A binder for this site on the DUF6922 domain-containing protein from Bacteroidota has a mixed chemical problem to solve: it must cover a large tryptophan, pair with the neighbouring backbone, and accommodate both acidic and basic side chains. All structures and binding effects described here are computed predictions, and none has been measured in a laboratory.

Target sequence: MEAAAEKSADNIATIFPKELFWDVNPSHLDVQEDKDLIIPRALYATTESTFTSDIMRLERLYKRTEIVKELKSTKERISNMVCTMVAKRYQIKHFSRY

Starting antibody Fv: VH: QVQLQESGPGLVKPSETLSLTCTVSGFSVTDYALHWVRQAPGKGLEWLGVIAVDGGTAYNTPFTSRLTISVDTSKNQFSLKLSSVTAADTAVYYCARMNYYALDHWGQGTLVTVSS VL: EIVLTQSPDFQSVTPKEKVTITCRASQSDGGSLHWYQQKPDQSPKLLIKHADTLESGIPSRFSGSGSGTDFTLTINSLEAEDAATYYCQQELNPRVTFGQGTKLEIK

This is the structural model for those sequences.
Amino acid sequence: MEAAAEKSADNIATIFPKELFWDVNPSHLDVQEDKDLIIPRALYATTESTFTSDIMRLERLYKRTEIVKELKSTKERISNMVCTMVAKRYQIKHFSRY
Amino acid sequence: QVQLQESGPGLVKPSETLSLTCTVSGFSVTDYALHWVRQAPGKGLEWLGVIAVDGGTAYNTPFTSRLTISVDTSKNQFSLKLSSVTAADTAVYYCARMNYYALDHWGQGTLVTVSS
Amino acid sequence: EIVLTQSPDFQSVTPKEKVTITCRASQSDGGSLHWYQQKPDQSPKLLIKHADTLESGIPSRFSGSGSGTDFTLTINSLEAEDAATYYCQQELNPRVTFGQGTKLEIK
Repeated sequence: MEAAAEKSADNIATIFPKELFWDVNPSHLDVQEDKDLIIPRALYATTESTFTSDIMRLERLYKRTEIVKELKSTKERISNMVCTMVAKRYQIKHFSRY
Repeated sequence: QVQLQESGPGLVKPSETLSLTCTVSGFSVTDYALHWVRQAPGKGLEWLGVIAVDGGTAYNTPFTSRLTISVDTSKNQFSLKLSSVTAADTAVYYCARMNYYALDHWGQGTLVTVSS
Repeated sequence: EIVLTQSPDFQSVTPKEKVTITCRASQSDGGSLHWYQQKPDQSPKLLIKHADTLESGIPSRFSGSGSGTDFTLTINSLEAEDAATYYCQQELNPRVTFGQGTKLEIK
């Protein structure tokens, strides 16, 4: 079970669009070690129409608390619209980034 | 050990093409976005362009017609070609690796002089 | 395009003093801001990444702060080896821009 899950679940390069990772090779990213990069990048190009799909893809890898933690601390330019939609989905207080 | 090193001719004649190569070790040229930055004598840092991990490029606006950045994965190198050079292109040229938007490792730089 | 304006352009400083260098971005959505040190005849060296995170191996007397358009590099007790030119840098994926530099000299 664990070996199969490791082989099938953890390849960031196959899970997310490659253009989100133009500056580092996504096949070398680790789901747990690099979540501070992966989580904000997963929502970097998100729009109102893509939000549900994009956030559900991310939720398959991370708990909601992890997603919120990384979005609150990131220096990535995720939009205030995305922050608002996350806050509404998780029924938490509005937040913005730095 | 992560290292980058520039190489190429130190003297280039006006109107010719400046050609530099950056040899990297400790990582693959396909692992990080790779940048060229230059510095004219007594001046500040000027960004020239980048090659992304997928081979896509972007160039600083003044250079879009003259600059080509390319990668050679078999030699673990990436290169800069700047055509139609003038004395204004005299500078120290640096290659640099980008990691999460910061240029965390730089080459030692190579001075290129454009002169007859 | 982002324009980064540093202040001051030049400062003559005394060892042990606190030194502050500022970097102002023309736009607030320009991404992460980073600081570099360049000593004479050397390549730039990354000091501070993402406004406030000290790069490994950099002395703790260096610190960074700021958000939006206003960023600050602080040297809390200047040492003679800190005489150098300092640059801020931001990116607007994938484009990079640098501040014009701040030169520190020791009195």

Heavy- and light-chain residues carry the prefixes H: and L:, and unprefixed residues belong to the target. Numbering is sequential along each chain.

Initially, side chains from both antibody chains surround Trp22, while heavy-chain backbone hydrogen-bonds to Trp22, Asp23 and Asn25. The light chain also meets Lys75 and Arg77. Each trial modifies the working design, which changes only when a variant outranks it.

## Trial 1: A shorter acid

L:p.Glu91Asp ranks worse. The glutamate, in CDR-L3, only grazes Trp22 and Arg77. Aspartate keeps the charge with less reach, which may matter, but the variant cannot be placed reliably enough to tell.

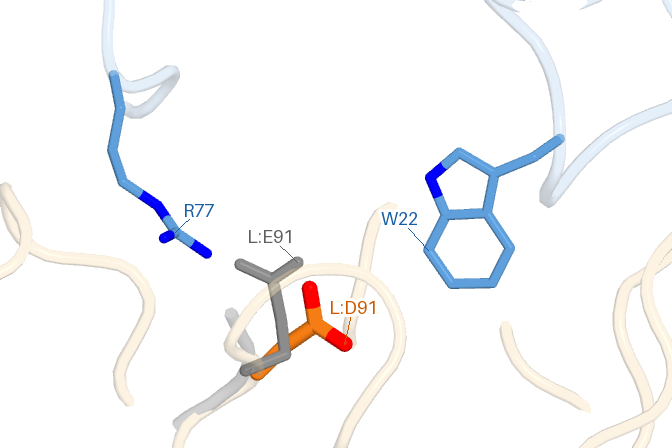
L:p.Glu91Asp beside Trp22 and Arg77, with the old side chain gray, the new one orange and target residues blue. Throughout, dashed lines are the polar contacts of just the one model drawn; the text counts only contacts that most of the models share.

## Trial 2: Around the tryptophan

H:p.Val53Ile/H:p.Tyr101Trp/L:p.Pro94Val ranks far lower. All three original residues lie against Trp22, and H:Tyr101 also hydrogen-bonds to Arg41 and Glu76. No dependable complex emerges. Added bulk, the missing hydroxyl or a loop loosened by losing proline could each be responsible.

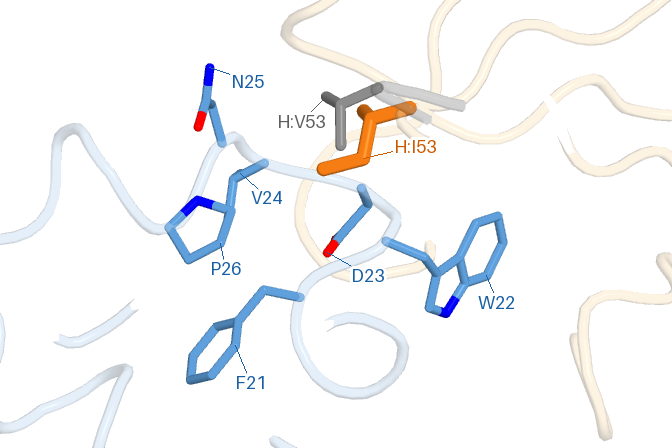
H:p.Val53Ile with the target stretch from Phe21 to Pro26.

## Trial 3: Leucine in CDR-H1

H:p.Asp31Leu is far less likely to bind, by the model. The aspartate pairs backbone to backbone with Asn25 and hydrogen-bonds to His28. Leucine's side chain cannot hydrogen-bond, a plausible cause, though its placement is uncertain.

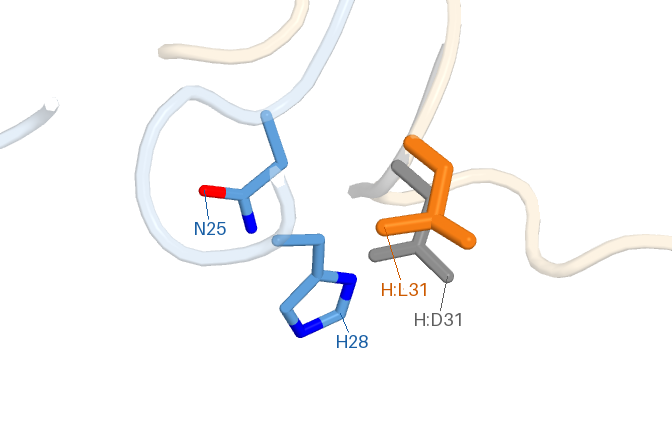
H:p.Asp31Leu near Asn25 and His28.

## Trial 4: An amide in CDR-L3

L:p.Glu91Asn ranks about the same, so glutamate stays. Asparagine still brushes Trp22 but leaves Arg77. Elsewhere, new heavy-chain hydrogen bonds to Asn25 and the Asp36 backbone may offset lost light-chain contacts with Lys75, including the L:Asp52 salt bridge.

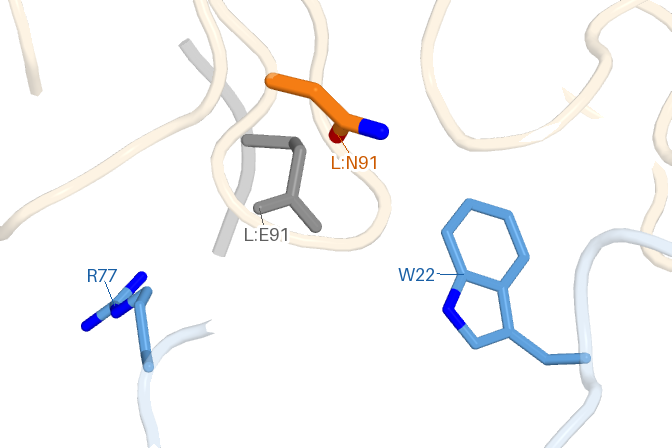
L:p.Glu91Asn with Trp22 and Arg77.

## Trial 5: Threonine in CDR-H1

H:p.Asp31Thr is predicted to diminish binding sharply, and yields no trustworthy pose. Threonine is polar, yet fares poorly like leucine, suggesting that the spot beside Asn25 and His28 favors aspartate's charge or shape.

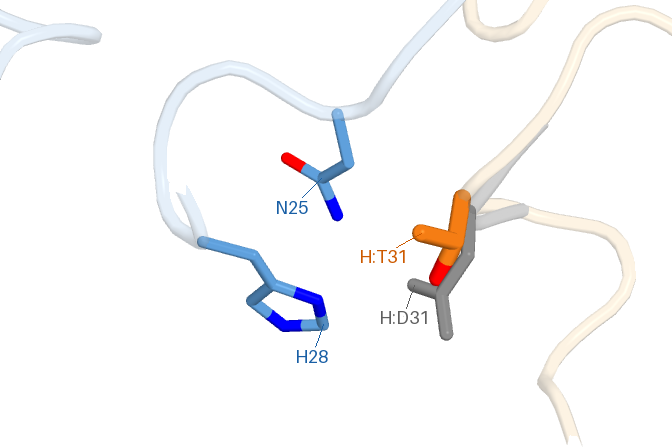
H:p.Asp31Thr laid onto the earlier design's pose, near Asn25 and His28.

## Trial 6: Isoleucine in CDR-L1

L:p.Asp29Ile ranks better and joins the working design. A backbone hydrogen bond to Arg77 gives way to glancing contact with Lys75 and Arg77, which hardly explains the gain. The benefit may be indirect: H:Met98 now rests against Asp23, and the backbones of H:Tyr100 and H:Tyr101 hydrogen-bond to that residue.

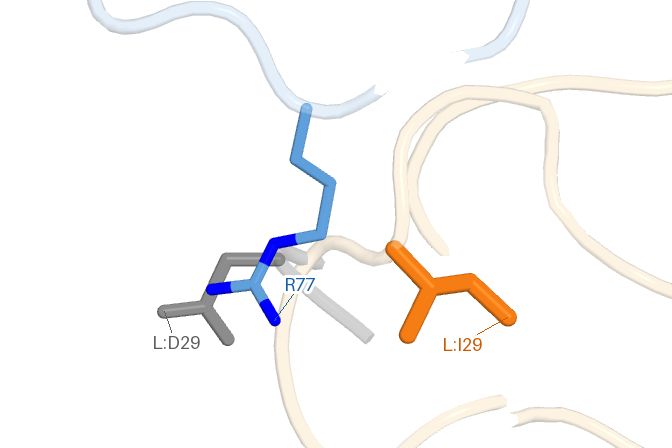
L:p.Asp29Ile beside Arg77.

## Trial 7: Two asparagines and an alanine

H:p.Tyr100Asn/L:p.Ile29Asn/L:p.Gly30Ala ranks far worse. The CDR-H3 tyrosine lies against Leu37 and Glu76 and hydrogen-bonds to the Asp36 backbone, whereas the light-chain pair only skims Lys75 and Arg77. Losing the ring is a reasonable suspect, but combined mutations and an unresolved pose leave that open.

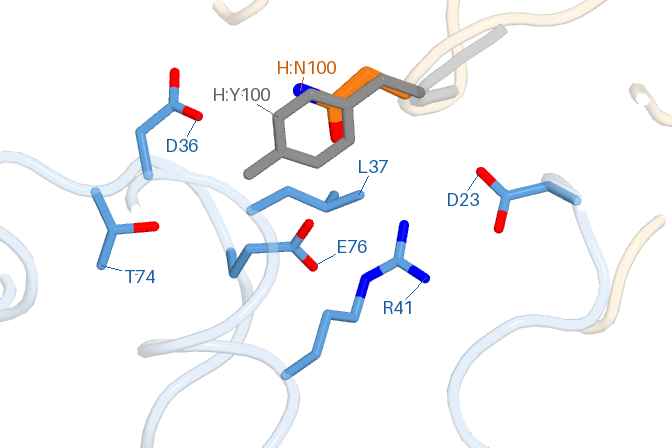
H:p.Tyr100Asn among Asp23, Asp36, Leu37 and Glu76.

## Trial 8: Larger side chains

The model rates H:p.Ala33Val/H:p.Met98Tyr/L:p.Asn93Tyr much less likely to bind. The original heavy-chain residues fit against Trp22 and Asp23, while L:Asn93 hydrogen-bonds to Trp22 and Tyr44. Every replacement is bigger, so crowding is plausible, though no reliable structure confirms it.

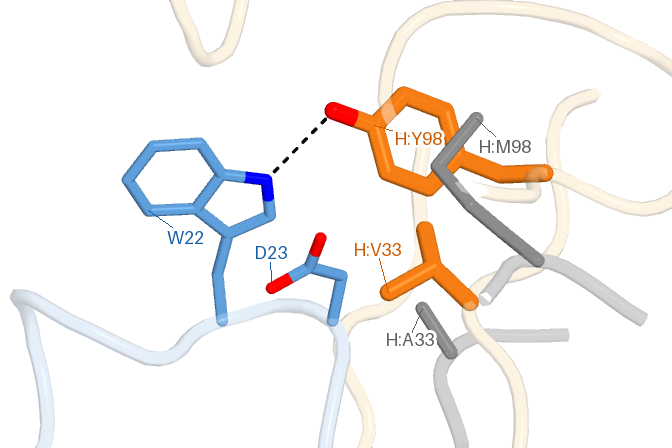
H:p.Ala33Val/H:p.Met98Tyr with Trp22 and Asp23.

## Trial 9: New charges on both chains

H:p.Met98Lys/H:p.Tyr100Asn/L:p.Ser32Glu ranks far lower, with no settled pose. Charges replace a methionine that covers Trp22 and a serine whose backbone pairs with Lys75. Burying them could be costly, but the tyrosine ring is gone again too, so no single mutation can be blamed.

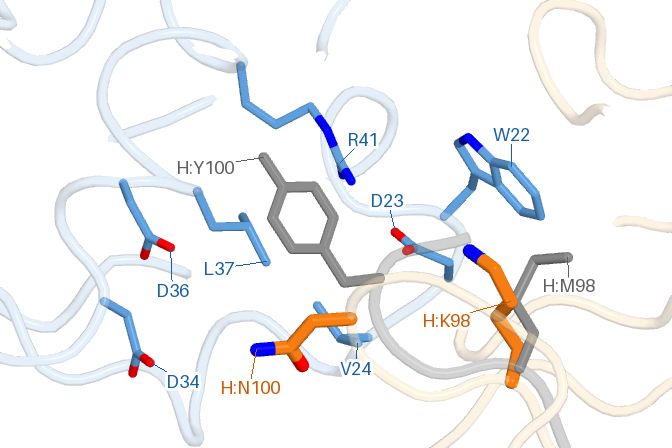
H:p.Met98Lys/H:p.Tyr100Asn laid onto the earlier design's pose, near Trp22, Asp23, Asp36 and Leu37.

## Trial 10: Arginine in CDR-H3

H:p.Tyr100Arg is predicted to boost binding and is carried forward. Arginine keeps the Leu37 packing and the backbone hydrogen bond to Asp23, and trades tyrosine's other contacts for salt bridges with Asp34 and Asp36. Its hydrocarbon stem and positive tip seem well matched to a leucine flanked by acids.

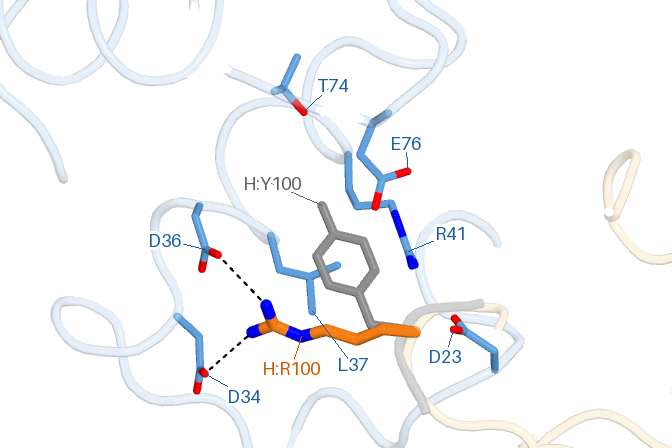
H:p.Tyr100Arg among Asp23, Asp34, Asp36 and Leu37.

## Trial 11: A different base

H:p.Arg100Lys ranks far worse. Lysine retains the contacts with Asp23, Asp36 and Leu37 but loses the Asp34 salt bridge. Positive charge alone appears insufficient, perhaps because arginine's broad guanidinium group spans neighbouring acids more readily than lysine's compact amine.

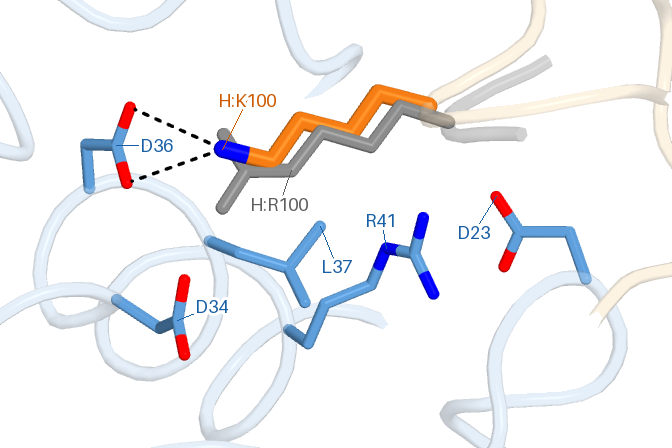
H:p.Arg100Lys with Asp23, Asp34, Asp36 and Leu37.

## Trial 12: A ring in CDR-L3

L:p.Leu92Tyr leaves the ranking essentially unchanged and is not kept. Leucine scarcely reaches Arg77, whereas tyrosine lies against it. Aromatic rings often pair well with arginine, but here the extra contact brings no evident advantage.

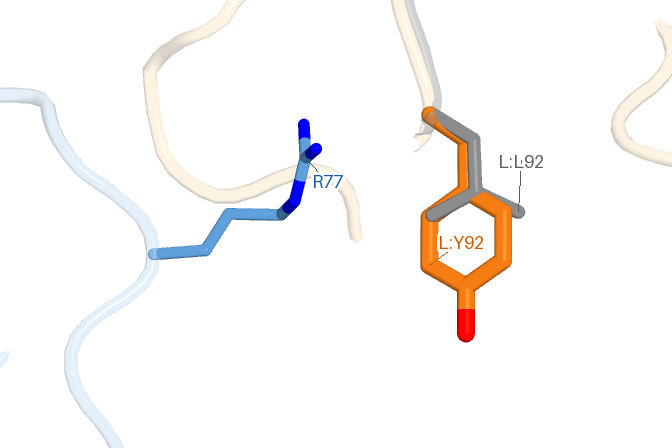
L:p.Leu92Tyr beside Arg77.

## Trial 13: Arginine in CDR-H2

With H:p.Val53Arg, the design ranks lower. Arginine preserves valine's backbone pairing with Trp22 and adds hydrogen bonds to Asn25 and the backbones of Phe21 and Val24. However, H:Ala33 and H:Ala52 lose their packing against Trp22, and that close fit may be worth more than the polar gains.

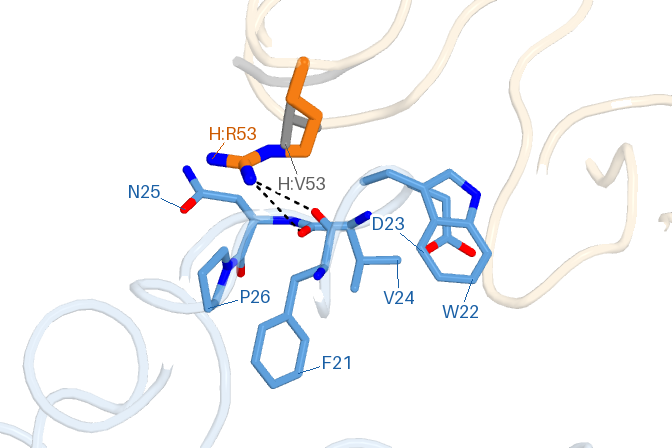
H:p.Val53Arg along the target stretch from Phe21 to Pro26.

## Trial 14: One carbon fewer

L:p.Ile29Val ranks about level, so isoleucine stays. Packing against Arg77 becomes a backbone hydrogen bond, while H:Arg100 switches a salt bridge from Asp34 to Glu76. These look like roughly even trades.

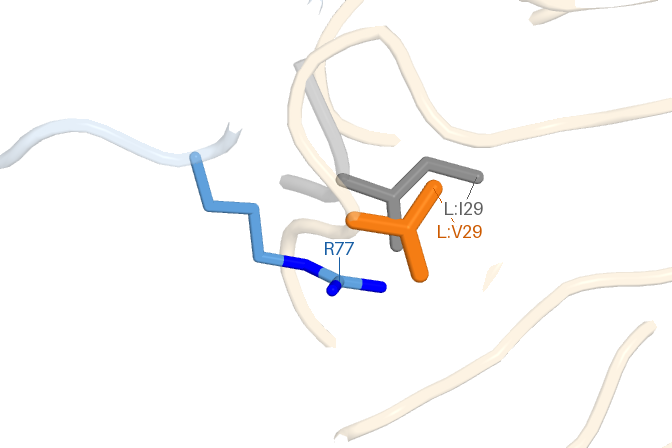
L:p.Ile29Val next to Arg77.

## Trial 15: CDR-H3 and CDR-L1 together

H:p.Asn99Thr/H:p.Ala102Pro/L:p.Ile29Asp ranks higher and becomes the working design. The restored L:Asp29 now forms a salt bridge with Arg77, and H:Arg100 gains one with Glu76. Neither H:Thr99 nor H:Pro102 touches the target consistently, though they might shape CDR-H3. Isoleucine outranks aspartate in trial 6, so the preference there may depend on context, or the heavy-chain mutations may supply the gain.

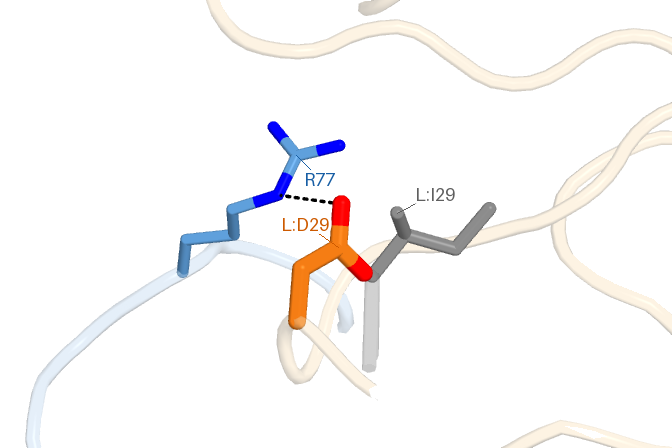
L:p.Ile29Asp with Arg77.

## Trial 16: Changes in three loops

H:p.Val53Thr/H:p.Thr99Asn/L:p.Asp29Ile is less likely to bind, by the model. H:Thr53 adds hydrogen bonds to the target backbone but gives up valine's packing against Trp22. Arg77 loses its salt bridges with L:Asp29 and L:Glu91, and H:Arg100 loses its bridge to Glu76. Any of these losses could contribute.

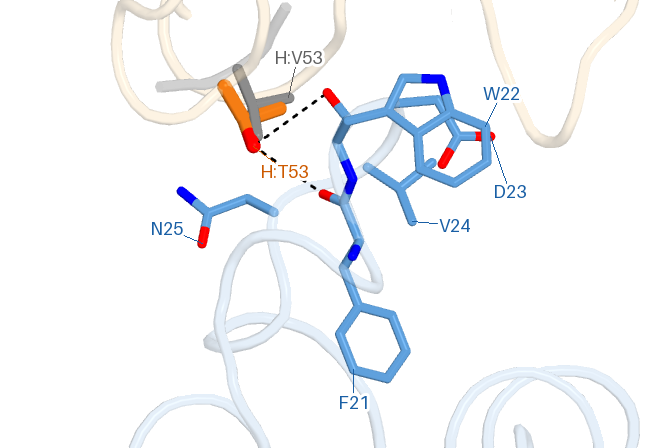
H:p.Val53Thr beside the target stretch from Phe21 to Asn25.

## Trial 17: Tyrosine in CDR-H3

H:p.Arg100Tyr ranks worse. Tyrosine still covers Leu37 but cannot replace the salt bridges to Asp36 and Glu76, and L:Glu91 also loses its bonds to Arg77. As in trial 10, this acidic patch appears to prefer arginine.

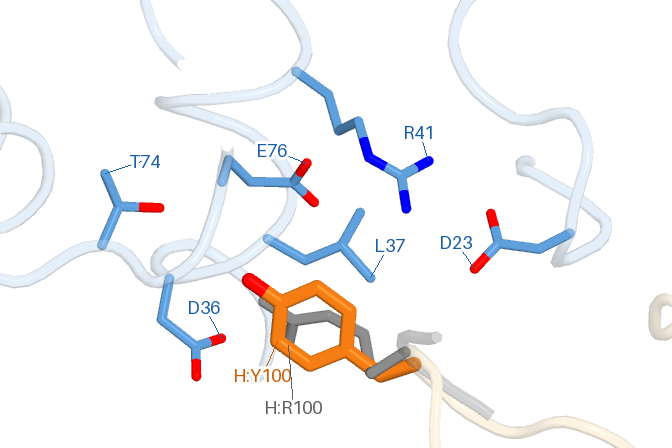
H:p.Arg100Tyr among Asp36, Leu37 and Glu76.

## Trial 18: Leucine in CDR-L3

L:p.Pro94Leu is predicted to diminish binding. Leucine keeps proline's contact with Trp22, but H:Ala33 and H:Met98 lose theirs, and H:Tyr101 no longer hydrogen-bonds to Arg41. Compact, rigid proline probably helps the other residues close around the tryptophan.

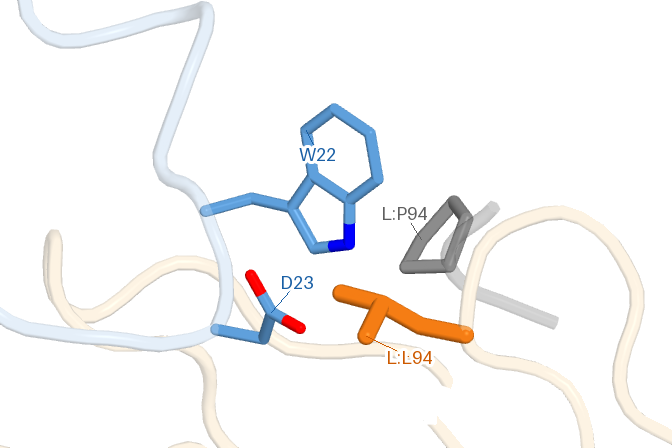
L:p.Pro94Leu with Trp22 and Asp23.

## What the predictions favor

The best design is the one from trial 15. It ranks far better than the start and differs from it by H:p.Asn99Thr/H:p.Tyr100Arg/H:p.Ala102Pro. Its interface is predicted with moderate confidence.

Final sequence: VH: QVQLQESGPGLVKPSETLSLTCTVSGFSVTDYALHWVRQAPGKGLEWLGVIAVDGGTAYNTPFTSRLTISVDTSKNQFSLKLSSVTAADTAVYYCARMTRYPLDHWGQGTLVTVSS VL: EIVLTQSPDFQSVTPKEKVTITCRASQSDGGSLHWYQQKPDQSPKLLIKHADTLESGIPSRFSGSGSGTDFTLTINSLEAEDAATYYCQQELNPRVTFGQGTKLEIK

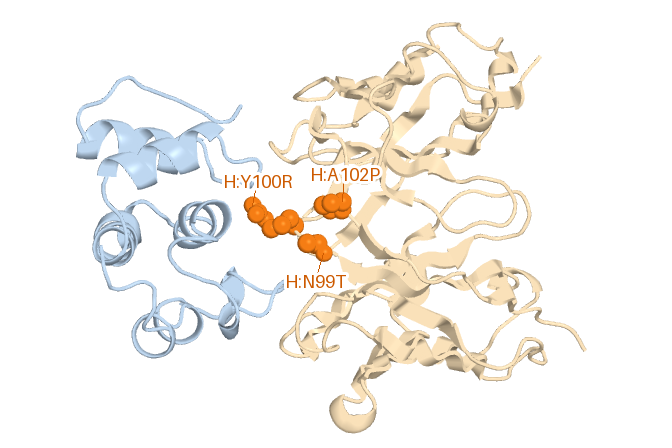
The whole final complex, with the target pale blue, the binder pale orange and side chains that differ from the start as orange spheres.

The predictions favor a snug enclosure for Trp22, built from small H:Ala33 and H:Ala52, nonpolar H:Val53, H:Met98 and L:Pro94, and polar L:Asn93. Backbone hydrogen bonds from H:Asp31, H:Ala33 and H:Val53 secure the same target loop, with H:Asp31 strongly preferred over leucine or threonine.

Beyond that core, they favor complementary charge with enough reach. H:Arg100 has the best support, lying against Leu37 while bridging nearby acids. H:Tyr101 hydrogen-bonds to Arg41 and Glu76, L:Asp52 meets Lys75, and L:Asp29 and L:Glu91 meet Arg77, although those last two positions tolerate some neutral residues.

The changes to avoid, by the model, are adding bulk or polarity around Trp22, replacing H:Asp31, and treating lysine as a stand-in for H:Arg100.